# Fitting a minibinder to a Puccinia methyltransferase-domain protein

The surface this binder covers on its target, a methyltransferase-domain-containing protein from Puccinia, is mostly helical. Phenylalanine, valine and tyrosine form a hydrophobic patch bordered by acidic residues.

Target sequence: MAIPALLIVSPSHLVGVTDADEEVFSLYTELAGWSERATEFDEARSAEAHRHPTRVGSLGFVDSGASVVAIRLEIRPPPQPSSSQQSGIGYSRRGRKAKHDPASQIMKGKEIQVELKQDILATTYRSGDTGSIVWRASIDLAELLWYELLFPSADARPLEMSAEEEHPCWRGFLDMGRLTGAARILELGAGTGSLGILCAGMFPPESTASWTVSDQFDLLAIIARNFGHNCIPLSTAPVPGDHGALHTIEEIDWLEVEKQWLKNQAHLQPNSEPSDCATRRYDLILAVDCLYNEALVLPLLRTLDHFASPPAADTPAGPTLVLVVSELRSSDVVELFLRHWLALRPRWSIFRLPLPLHRPLLNLNISKPHYAIWCGWKN

Starting binder, 64 residues: SSERMRELLTDFLRREKPDLSEEEIREIVEVLMKIYEAHKQIVKLTGKGGTIMQFYFLIKRIMQ

The predicted pose of the binder on its target:
């Protein structure tokens, strides 16, 4: 089976998704257990037992009351096993005139600062319109992608930890060189554009990559304002390899794509005669925090099916990699999505990234049990 | 499938009832699997979906 070229982890090291009930049970019981432990830990540390009630499964906003949200993303180097064992803490603090150790200087962190406009009035006057608000999932995924870029693993080994790995290293799952060099990326449900904006600095000037941010028509204006506000060029012409415009913006209404998808099924269109959309091949499709409205589950899935390309003999990059990144809110919405996605097998391969593999070393927010990342591609 | 759900239930019981022996856990899991399979059959016959968390909450009450 052809595997997406962007995926550097063998599928045998991912969690196979074979049944929606089993997946939801696994994820939501893990989440429940984590919430109990987090609450007990906070209570044990606090001077008063009731100082900090911890809630899990909140809406995941950053700041629902502000028209502009300032985001600071700090990427710190992973812990150095030998330096932590050898560290004379007082020596490091006292004697730090410019260090002459080149290895310690290579392991530099990064800070990213952006401002994102929100449309609070749209959420107030239009019930259920949450696409105009900044969501934590996009920030937390951007953190992971920056880690993957800045601290790549030279070894895409199995995710198991052995005794010799008491000092865990960062384990990557994406080929960030291929992604930032030339990948064609489609982001569905871009909302305020936050993910594309936070990731813009990942792409070198010589990159021929493209990143299409997309949403329904009503959100395109706020996306464009946010790109402009952060001084990131944005084009309406989705031309791959075109000069200078890394980011493009496009209307993709999932309900309209679903209508086209249904017409293709009902008219028995020959599978060998693809539409104009089939000539547009993406290497990566991102759907981040798109699982919140039961009515949009099938439209989203059908949009993923519409845009994901299967393997082709003239395309050595393999099939489109689809990443579905979600905060675990309503189990019914997640179950419905997984049940219908699994019903498309064997045309799709569907896996989950085992997020806890990152936890002891990096403590990334995206690795917490209230998130899931699913990886899928057409066979 | 059946083996995967057995693993999930076993891991769940180890977390929730750490004082149970592995033999006791195995016996309870087999009872829970029968309940789960009956639940799945009822869902198939009635056409209702989205019930796995109802099974989880039933387990939590039984284990109280």
């Amino acid at each position: 089976m052809a595997i997406p070229a962007l995926l550097i982890v063998s599928p045998s090291h991912l969690v196979g998704v074979t049944d929606a009930d089993e997946e939801v049970f696994s994820l939501y019981t893990e989440l429940a257990g984590w919430s109990e432990r987090a609450t007990e830990f906070d209570e044990a540390r606090s001077a008063e037992a009731h100082r900090h009630p911890t809630r899990v499964g909140s809406l995941g906003f950053v700041d629902s009351g502000a028209s502009v949200v300032a985001i600071r993303l700090e990427i710190r180097p992973p812990p150095q096993p030998s330096s932590s064992q050898q560290s004379g803490i007082g020596y490091s603090r006292r004697g730090r005139k410019a260090k002459h150790d080149p290895a310690s200087q290579i392991m530099k962190g990064k800070e990213i600062q952006v401002e994102l406009k929100q449309d609070i009035l749209a959420t107030t006057y239009r019930s259920g319109d949450t696409g105009s608000i900044v969501w934590r999932a996009s920030i937390d995924l951007a953190e992971l992608l920056w880690y993957e870029l800045l601290f790549p693993s030279a070894d895409a080994r199995p995710l198991e930890m052995s005794a010799e790995e008491e000092h865990p290293c960062w384990r990557g799952f994406l080929d960030m060189g291929r992604l930032t060099g030339a990948a064609r990326i489609l982001e569905l449900g871009a909302g305020t554009g936050s993910l594309g904006i936070l990731c813009a600095g990942m792409f070198p000037p010589e990159s021929t990559a493209s990143w299409t941010v997309s949403d329904q028509f009503d959100l395109l204006a706020i996306i464009a304002r946010n790109f402009g506000h952060n001084c990131i060029p944005l084009s309406t012409a989705p031309v791959p390899g075109d000069h200078g415009a890394l980011h493009t913006i496009e209307e993709i209404d999932w309900l309209e794509v679903e209508k086209q998808w249904l017409k293709n099924q009902a008219h028995l269109q020959p599978n060998s005669e693809p539409s104009d959309c089939a000539t547009r091949r993406y290497d990566l499709i991102l759907a981040v925090d798109c699982l919140y409205n039961e009515a949009l589950v099938l439209p989203l899935l059908r949009t993923l099916d519409h845009f994901a390309s299967p393997p082709a003999a003239d395309t050595p990059a393999g099939p489109t990699l689809v990443l579905v990144v979600s905060e675990l809110r309503s189990s019914d919405v997640v179950e419905l999505f997984l049940r219908h996605w699994l019903a498309l097998r064997p045309r799709w391969s569907i896996f989950r990234l085992p997020l806890p593999l990152h936890r002891p070393l990096l403590n990334l927010n995206i690795s917490k049990p209230h998130y899931a990342i699913w990886c899928g591609w057409k066979n | 499938s059946s083996e995967r759900m057995r693993e999930l239930l076993t891991d769940f019981l180890r977390r929730e009832k750490p004082d149970l022996s592995e033999e006791e856990i195995r016996e309870i899991v087999e009872v829970l699997m029968k309940i789960y399979e009956a639940h799945k059959q009822i869902v198939k016959l009635t056409g209702k979906g989205g019930t796995i968390m109802q099974f989880y909450f039933l387990i939590k009450r039984i284990m109280q």

The binder's first helix lies against target E22, F25, S26 and T29, while its third covers target D21, V24, F25, Y28 and T29. All structures and outcomes here are predictions, untested by experiment. Each round makes substitutions in the template, the best design so far.

## Round 1: G50H

Binder G50, in a loop, just grazes target E335. What does histidine do here?

The modelled interaction is essentially unchanged, and the template stays. H50 finds no lasting partner, and a new contact between binder Y36 and target D21 brings no evident gain.

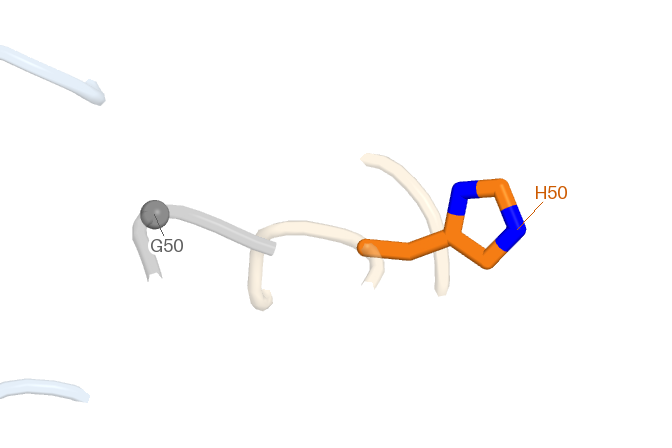
G50H, with the old binder laid onto the new pose, the old residue gray and the new orange; target residues, blue in close-ups, are too distant to draw. Here and below, any dashes link polar atoms that lie close in one sampled model; the discussion ignores those that don't recur across predictions.

## Round 2: Y56M

Binder Y56, on helix 3, rests against target F25 and T29. How does methionine compare?

It is predicted to be tolerated, but is not kept. M56 retains those partners and adds target Y28 and W34, while binder M53 loses target V24. A flexible hydrophobic chain can apparently replace the ring.

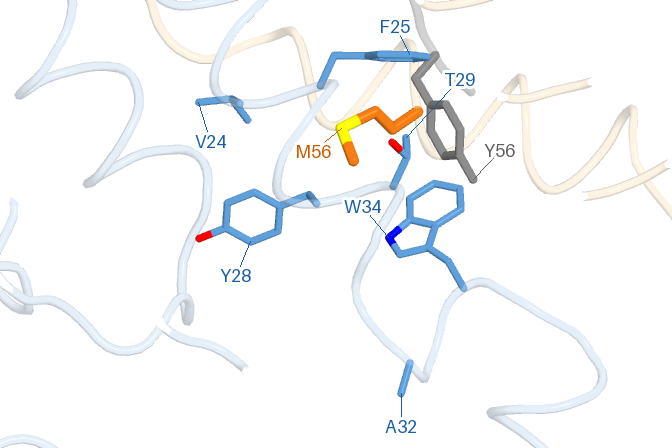
Y56M with target V24, F25, Y28, T29, A32 and W34.

## Round 3: I52L

Binder I52, on helix 3, nestles against target D21, V24 and F25. What follows from swapping it for its isomer, leucine?

The modelled interaction gets weaker, so I52 stays. The binder can no longer be placed reliably. Since leucine matches isoleucine in size but branches differently, shape probably matters here.

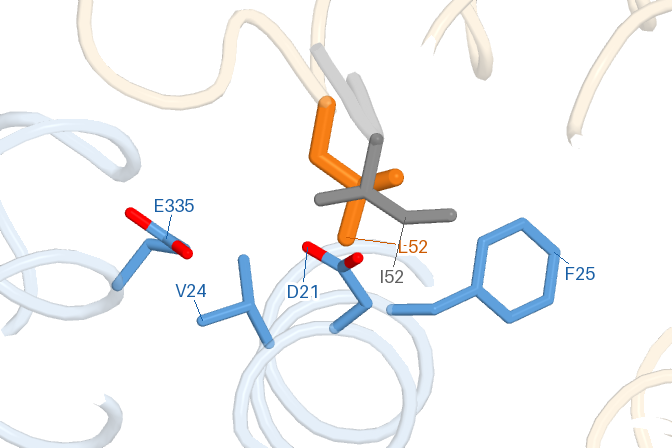
I52L with target D21, V24, F25 and E335.

## Round 4: R15S

Binder R15, on helix 1, brushes target T29 and E30. What happens when it shrinks to serine?

The prediction hardly moves, and the template stands. S15 has no stable contact, though binder Y56 now reaches target A32. The arginine seems to contribute little.

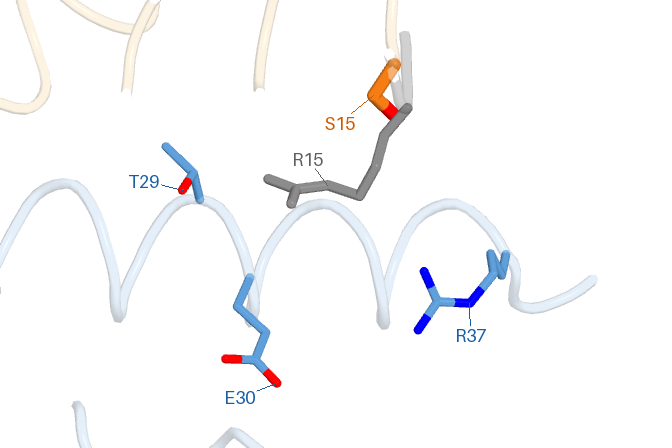
R15S with target T29, E30 and R37.

## Round 5: K40R

Binder K40, on helix 2, only skims target D21. Does the choice of positive side chain matter?

Arginine is predicted to be advantageous, and this design becomes the template. R40 forms salt bridges with target D19 and D21, probably because its longer reach and broad guanidinium group can span the carboxylates.

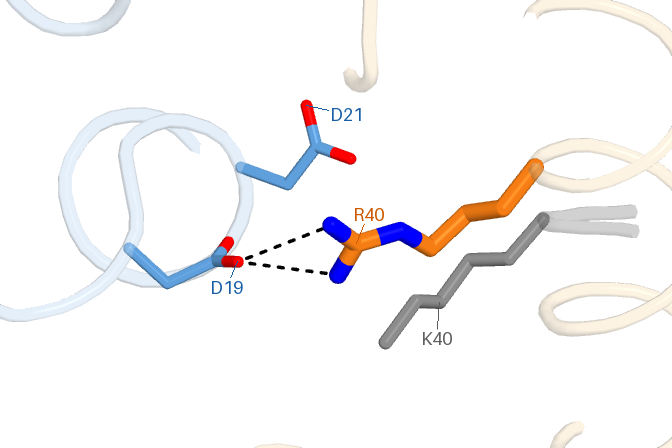
K40R with target D19 and D21.

## Round 6: S1M + R15K + I52N

Binder S1 has a backbone hydrogen bond with target E22, and binder R15 grazes target T29. Binder I52 supplements its packing with a backbone hydrogen bond to target E335. What does replacing all three do?

The modelled interaction becomes much weaker, and the set is dropped. No dependable pose emerges. Polar asparagine against the hydrophobic patch is a plausible cause, but this round cannot separate the substitutions.

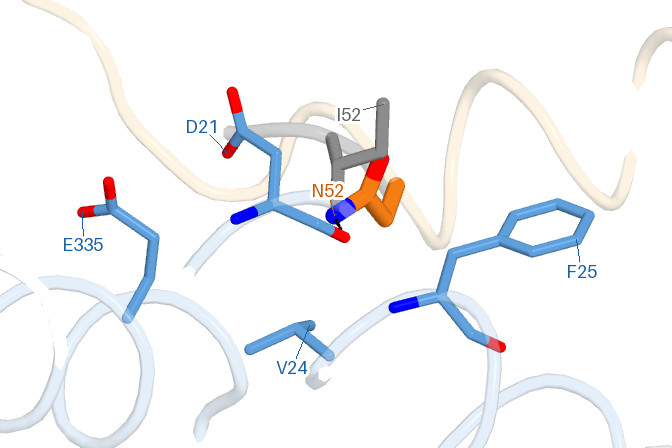
I52N with target D21, V24, F25 and E335.

## Round 7: M5V + R15Q + I52W

Binder M5, on helix 1, lies against target E22 and F25; binder R15 and I52 sit as before. How do valine, glutamine and tryptophan fare?

Together they are predicted to be severely damaging, so the template stays. The binder's placement is uncertain. Tryptophan may be too bulky for the space isoleucine fills, although shortening M5 could also contribute.

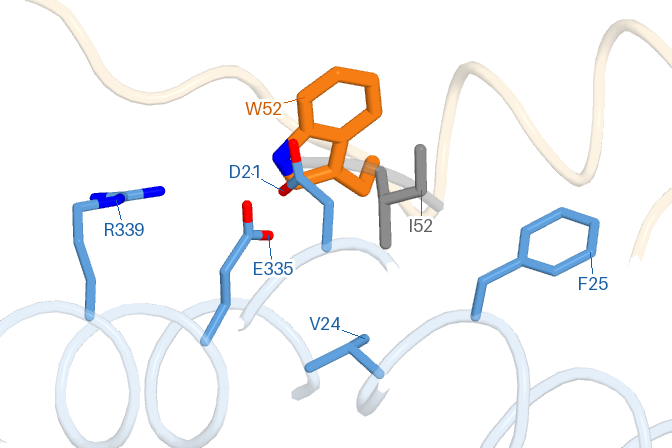
I52W, laid onto the earlier design's pose, with target D21, V24, F25, E335 and R339.

## Round 8: I52N

Binder I52 still meets target D21, V24 and F25. What does asparagine do by itself?

It makes the modelled interaction much weaker and is discarded. Again there is no trustworthy pose. I52N is thus enough to cause a loss like that in round 6, and the site appears to need both hydrophobicity and a particular shape.

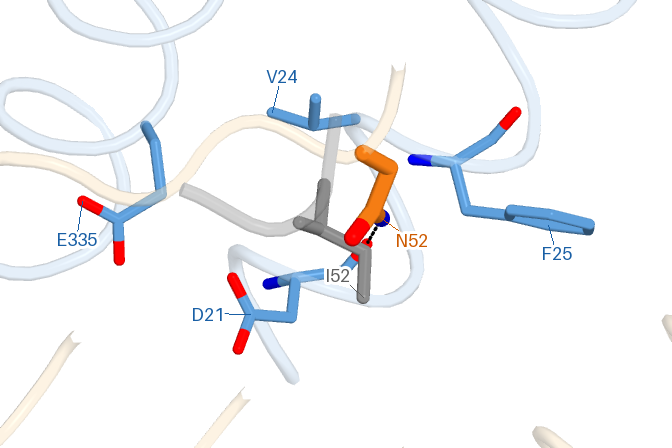
I52N alone, with target D21, V24, F25 and E335.

## Round 9: T51N

Binder T51, in the loop before helix 3, touches and hydrogen-bonds to target D332. How does asparagine do here?

It is predicted to be tolerated, and the template keeps threonine. N51 hydrogen-bonds to target S331 and D332 and lies against S331 and E335, while binder F12 gains target F25. The added polar contact may merely replace bonds to water.

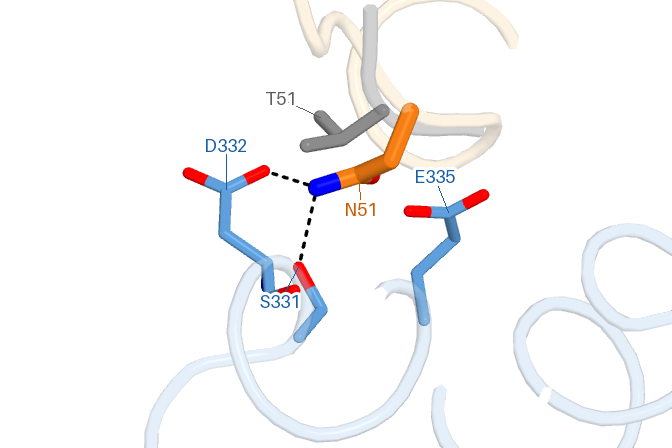
T51N with target S331, D332 and E335.

## Round 10: L9F + F12K + F55L

Binder L9 (helix 1) and F55 (helix 3) press on target F25, while binder F12 brushes target T29. What comes of rearranging the rings and adding a charge?

A weaker modelled interaction results, and nothing is kept. F9 still meets target F25, and K12 hydrogen-bonds to target T29 and pairs with E30. However, the pose shifts, L55 has no steady partner, and binder L8 loses target S26. Lost packing may outweigh the new polar bonds.

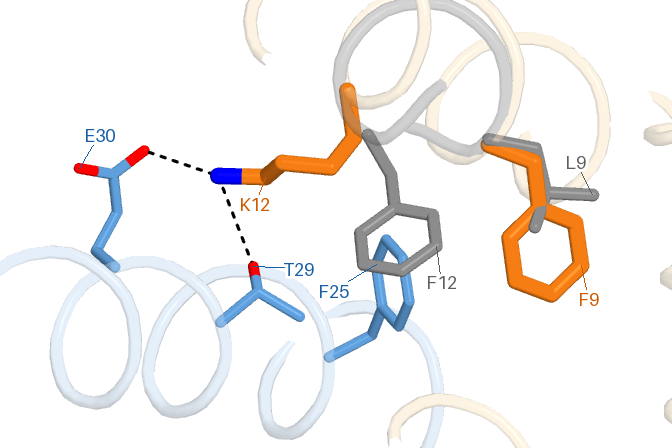
F12K and L9F with target F25, T29 and E30.

## Round 11: H39R

Binder H39, on helix 2, has no consistent contact with the target. What does arginine change?

The modelled interaction gets much stronger, giving a new template. R39 forms a salt bridge with target D21. Longer and more reliably charged than histidine, arginine likely suits this acidic edge.

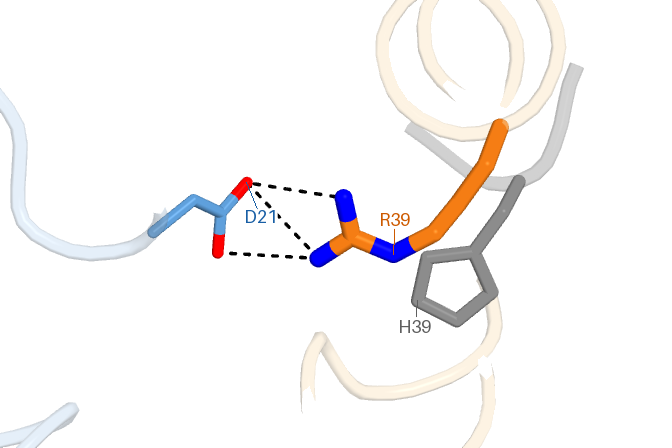
H39R with target D21.

## Round 12: S1G + Q54D + I59V

Binder S1 has its backbone bond with target E22. On the binder's third helix, Q54 lacks a steady partner and I59 touches target F25. What is the effect of three smaller residues?

They are predicted to be tolerated, but are not carried forward. G1 only grazes target E22, and D54 and V59 make no lasting contact, suggesting that the lost interactions are peripheral.

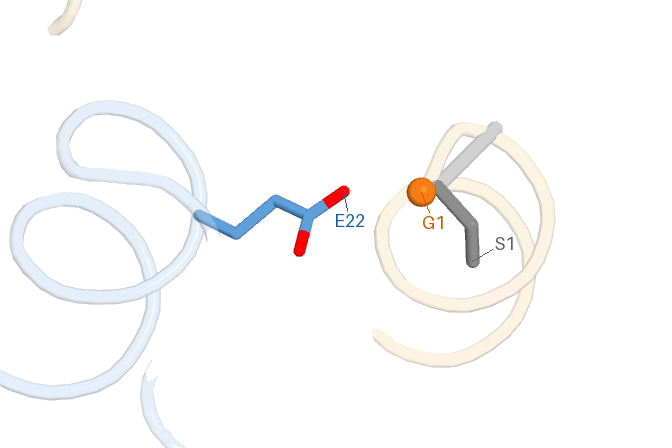
S1G with target E22.

## Round 13: L13V + I42L + T51S

Binder L13 (helix 1) and I42 (helix 2) have no stable target contacts, and binder T51 now only skims target D332. Do these conservative substitutions register?

The trio is predicted to be advantageous and enters the template. V13 and L42 remain without partners, and S51 still skims target D332. A possible repulsion between binder E16 and target E36 disappears, but the contacts neither clearly explain the gain nor single out a substitution.

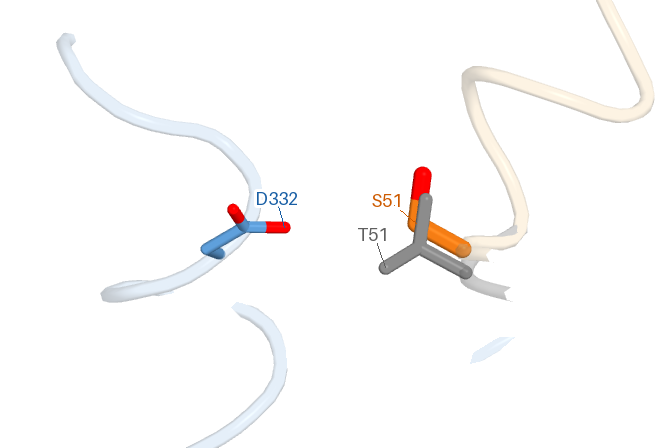
T51S with target D332.

## Round 14: R40Y

Binder R40 pairs with target D19 and D21. How does tyrosine compare?

The modelled interaction weakens, so R40 remains. Y40 scarcely reaches target D21, and binder Y36 loses its contact there. Together with round 5, this suggests that the position needs a positive charge able to reach the carboxylates.

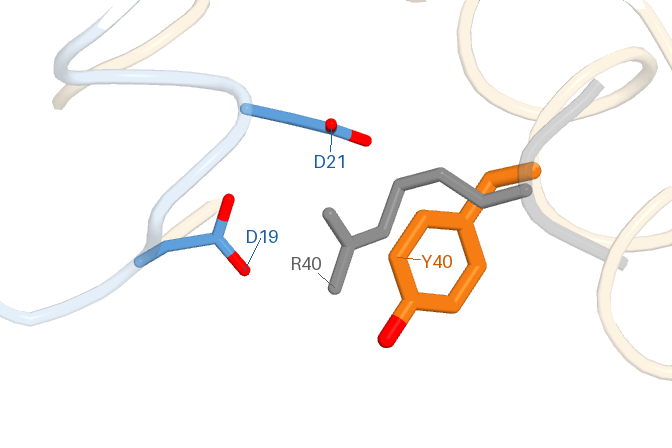
R40Y with target D19 and D21.

## Round 15: F55V

Binder F55 leans on target F25. What happens with valine in its place?

The substitution is predicted to be severely damaging and is dropped. V55 loses the contact, although binder M5, F12 and S51 gain contacts with target D21, F25 and S331, respectively. Valine, like leucine in round 10, probably cannot reproduce the ring-to-ring packing.

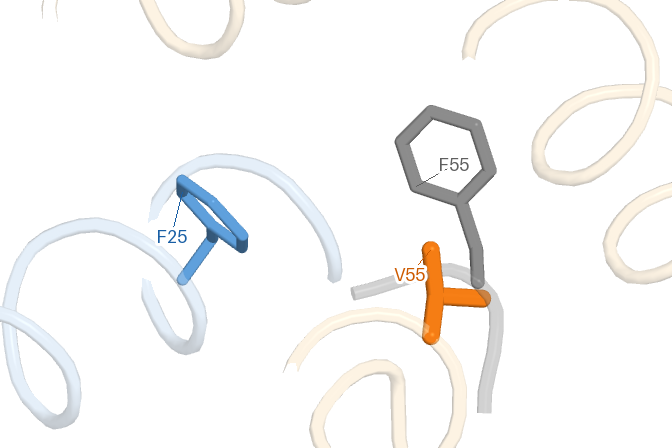
F55V with target F25.

## Round 16: F55Y + Y56K + I59R

Binder F55, Y56 and I59 gather around target F25, with Y56 also on target T29. What do a hydroxyl and two positive charges do here?

The modelled interaction gets far weaker, and the template holds. No reliable pose is found. Burying charges against target F25 is a likely cost, though each substitution's share is unknown.

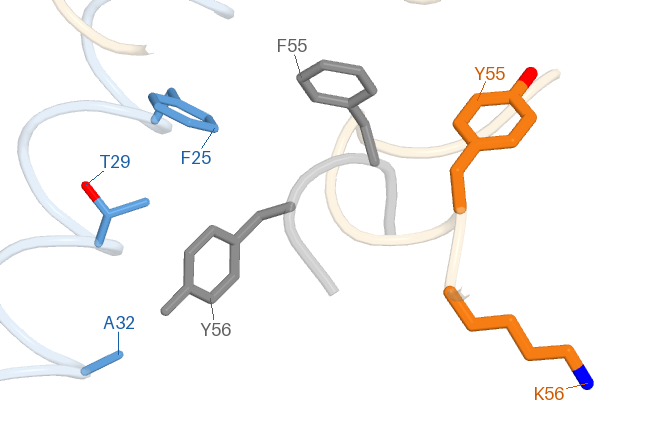
Y56K and F55Y, laid onto the earlier design's pose, with target F25, T29 and A32.

## What this target wants from a binder

The best design is the template from round 13, carrying L13V + H39R + K40R + I42L + T51S. Its interface is confidently modelled, and its predicted interaction is much stronger than the starting binder's.

Final sequence: SSERMRELLTDFVRREKPDLSEEEIREIVEVLMKIYEARRQLVKLTGKGGSIMQFYFLIKRIMQ

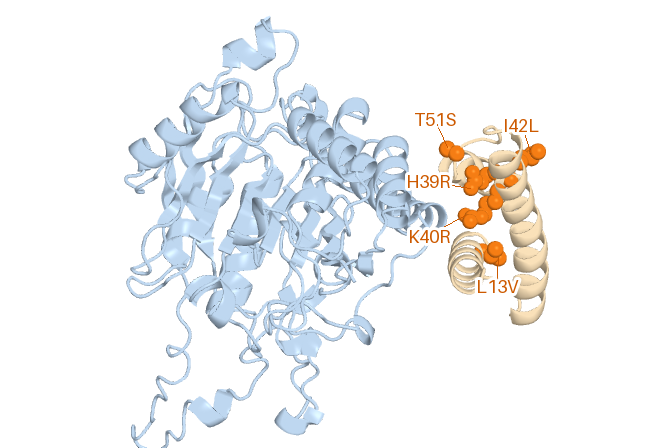
The final complex, with the target pale blue, the binder pale orange and side chains that differ from the start as orange spheres.

The predictions favor a hydrophobic cradle for target F25, built from binder M5, L8, L9, I52, F55, Y56 and I59. Isoleucine at 52 and phenylalanine at 55 appear especially important, whereas 56 accepts methionine and 59 can shrink to valine. Beside this cradle, they favor arginines at binder positions 39 and 40, facing the acidic edge at target D19 and D21. Binder positions 15, 50 and 51 seem more forgiving.

The models argue against changing the shape or polarity of binder I52, shrinking F55, removing the charge at 40 and, less certainly, putting charges against target F25. Extra contacts at the rim are not expected to make up for lost packing at the center.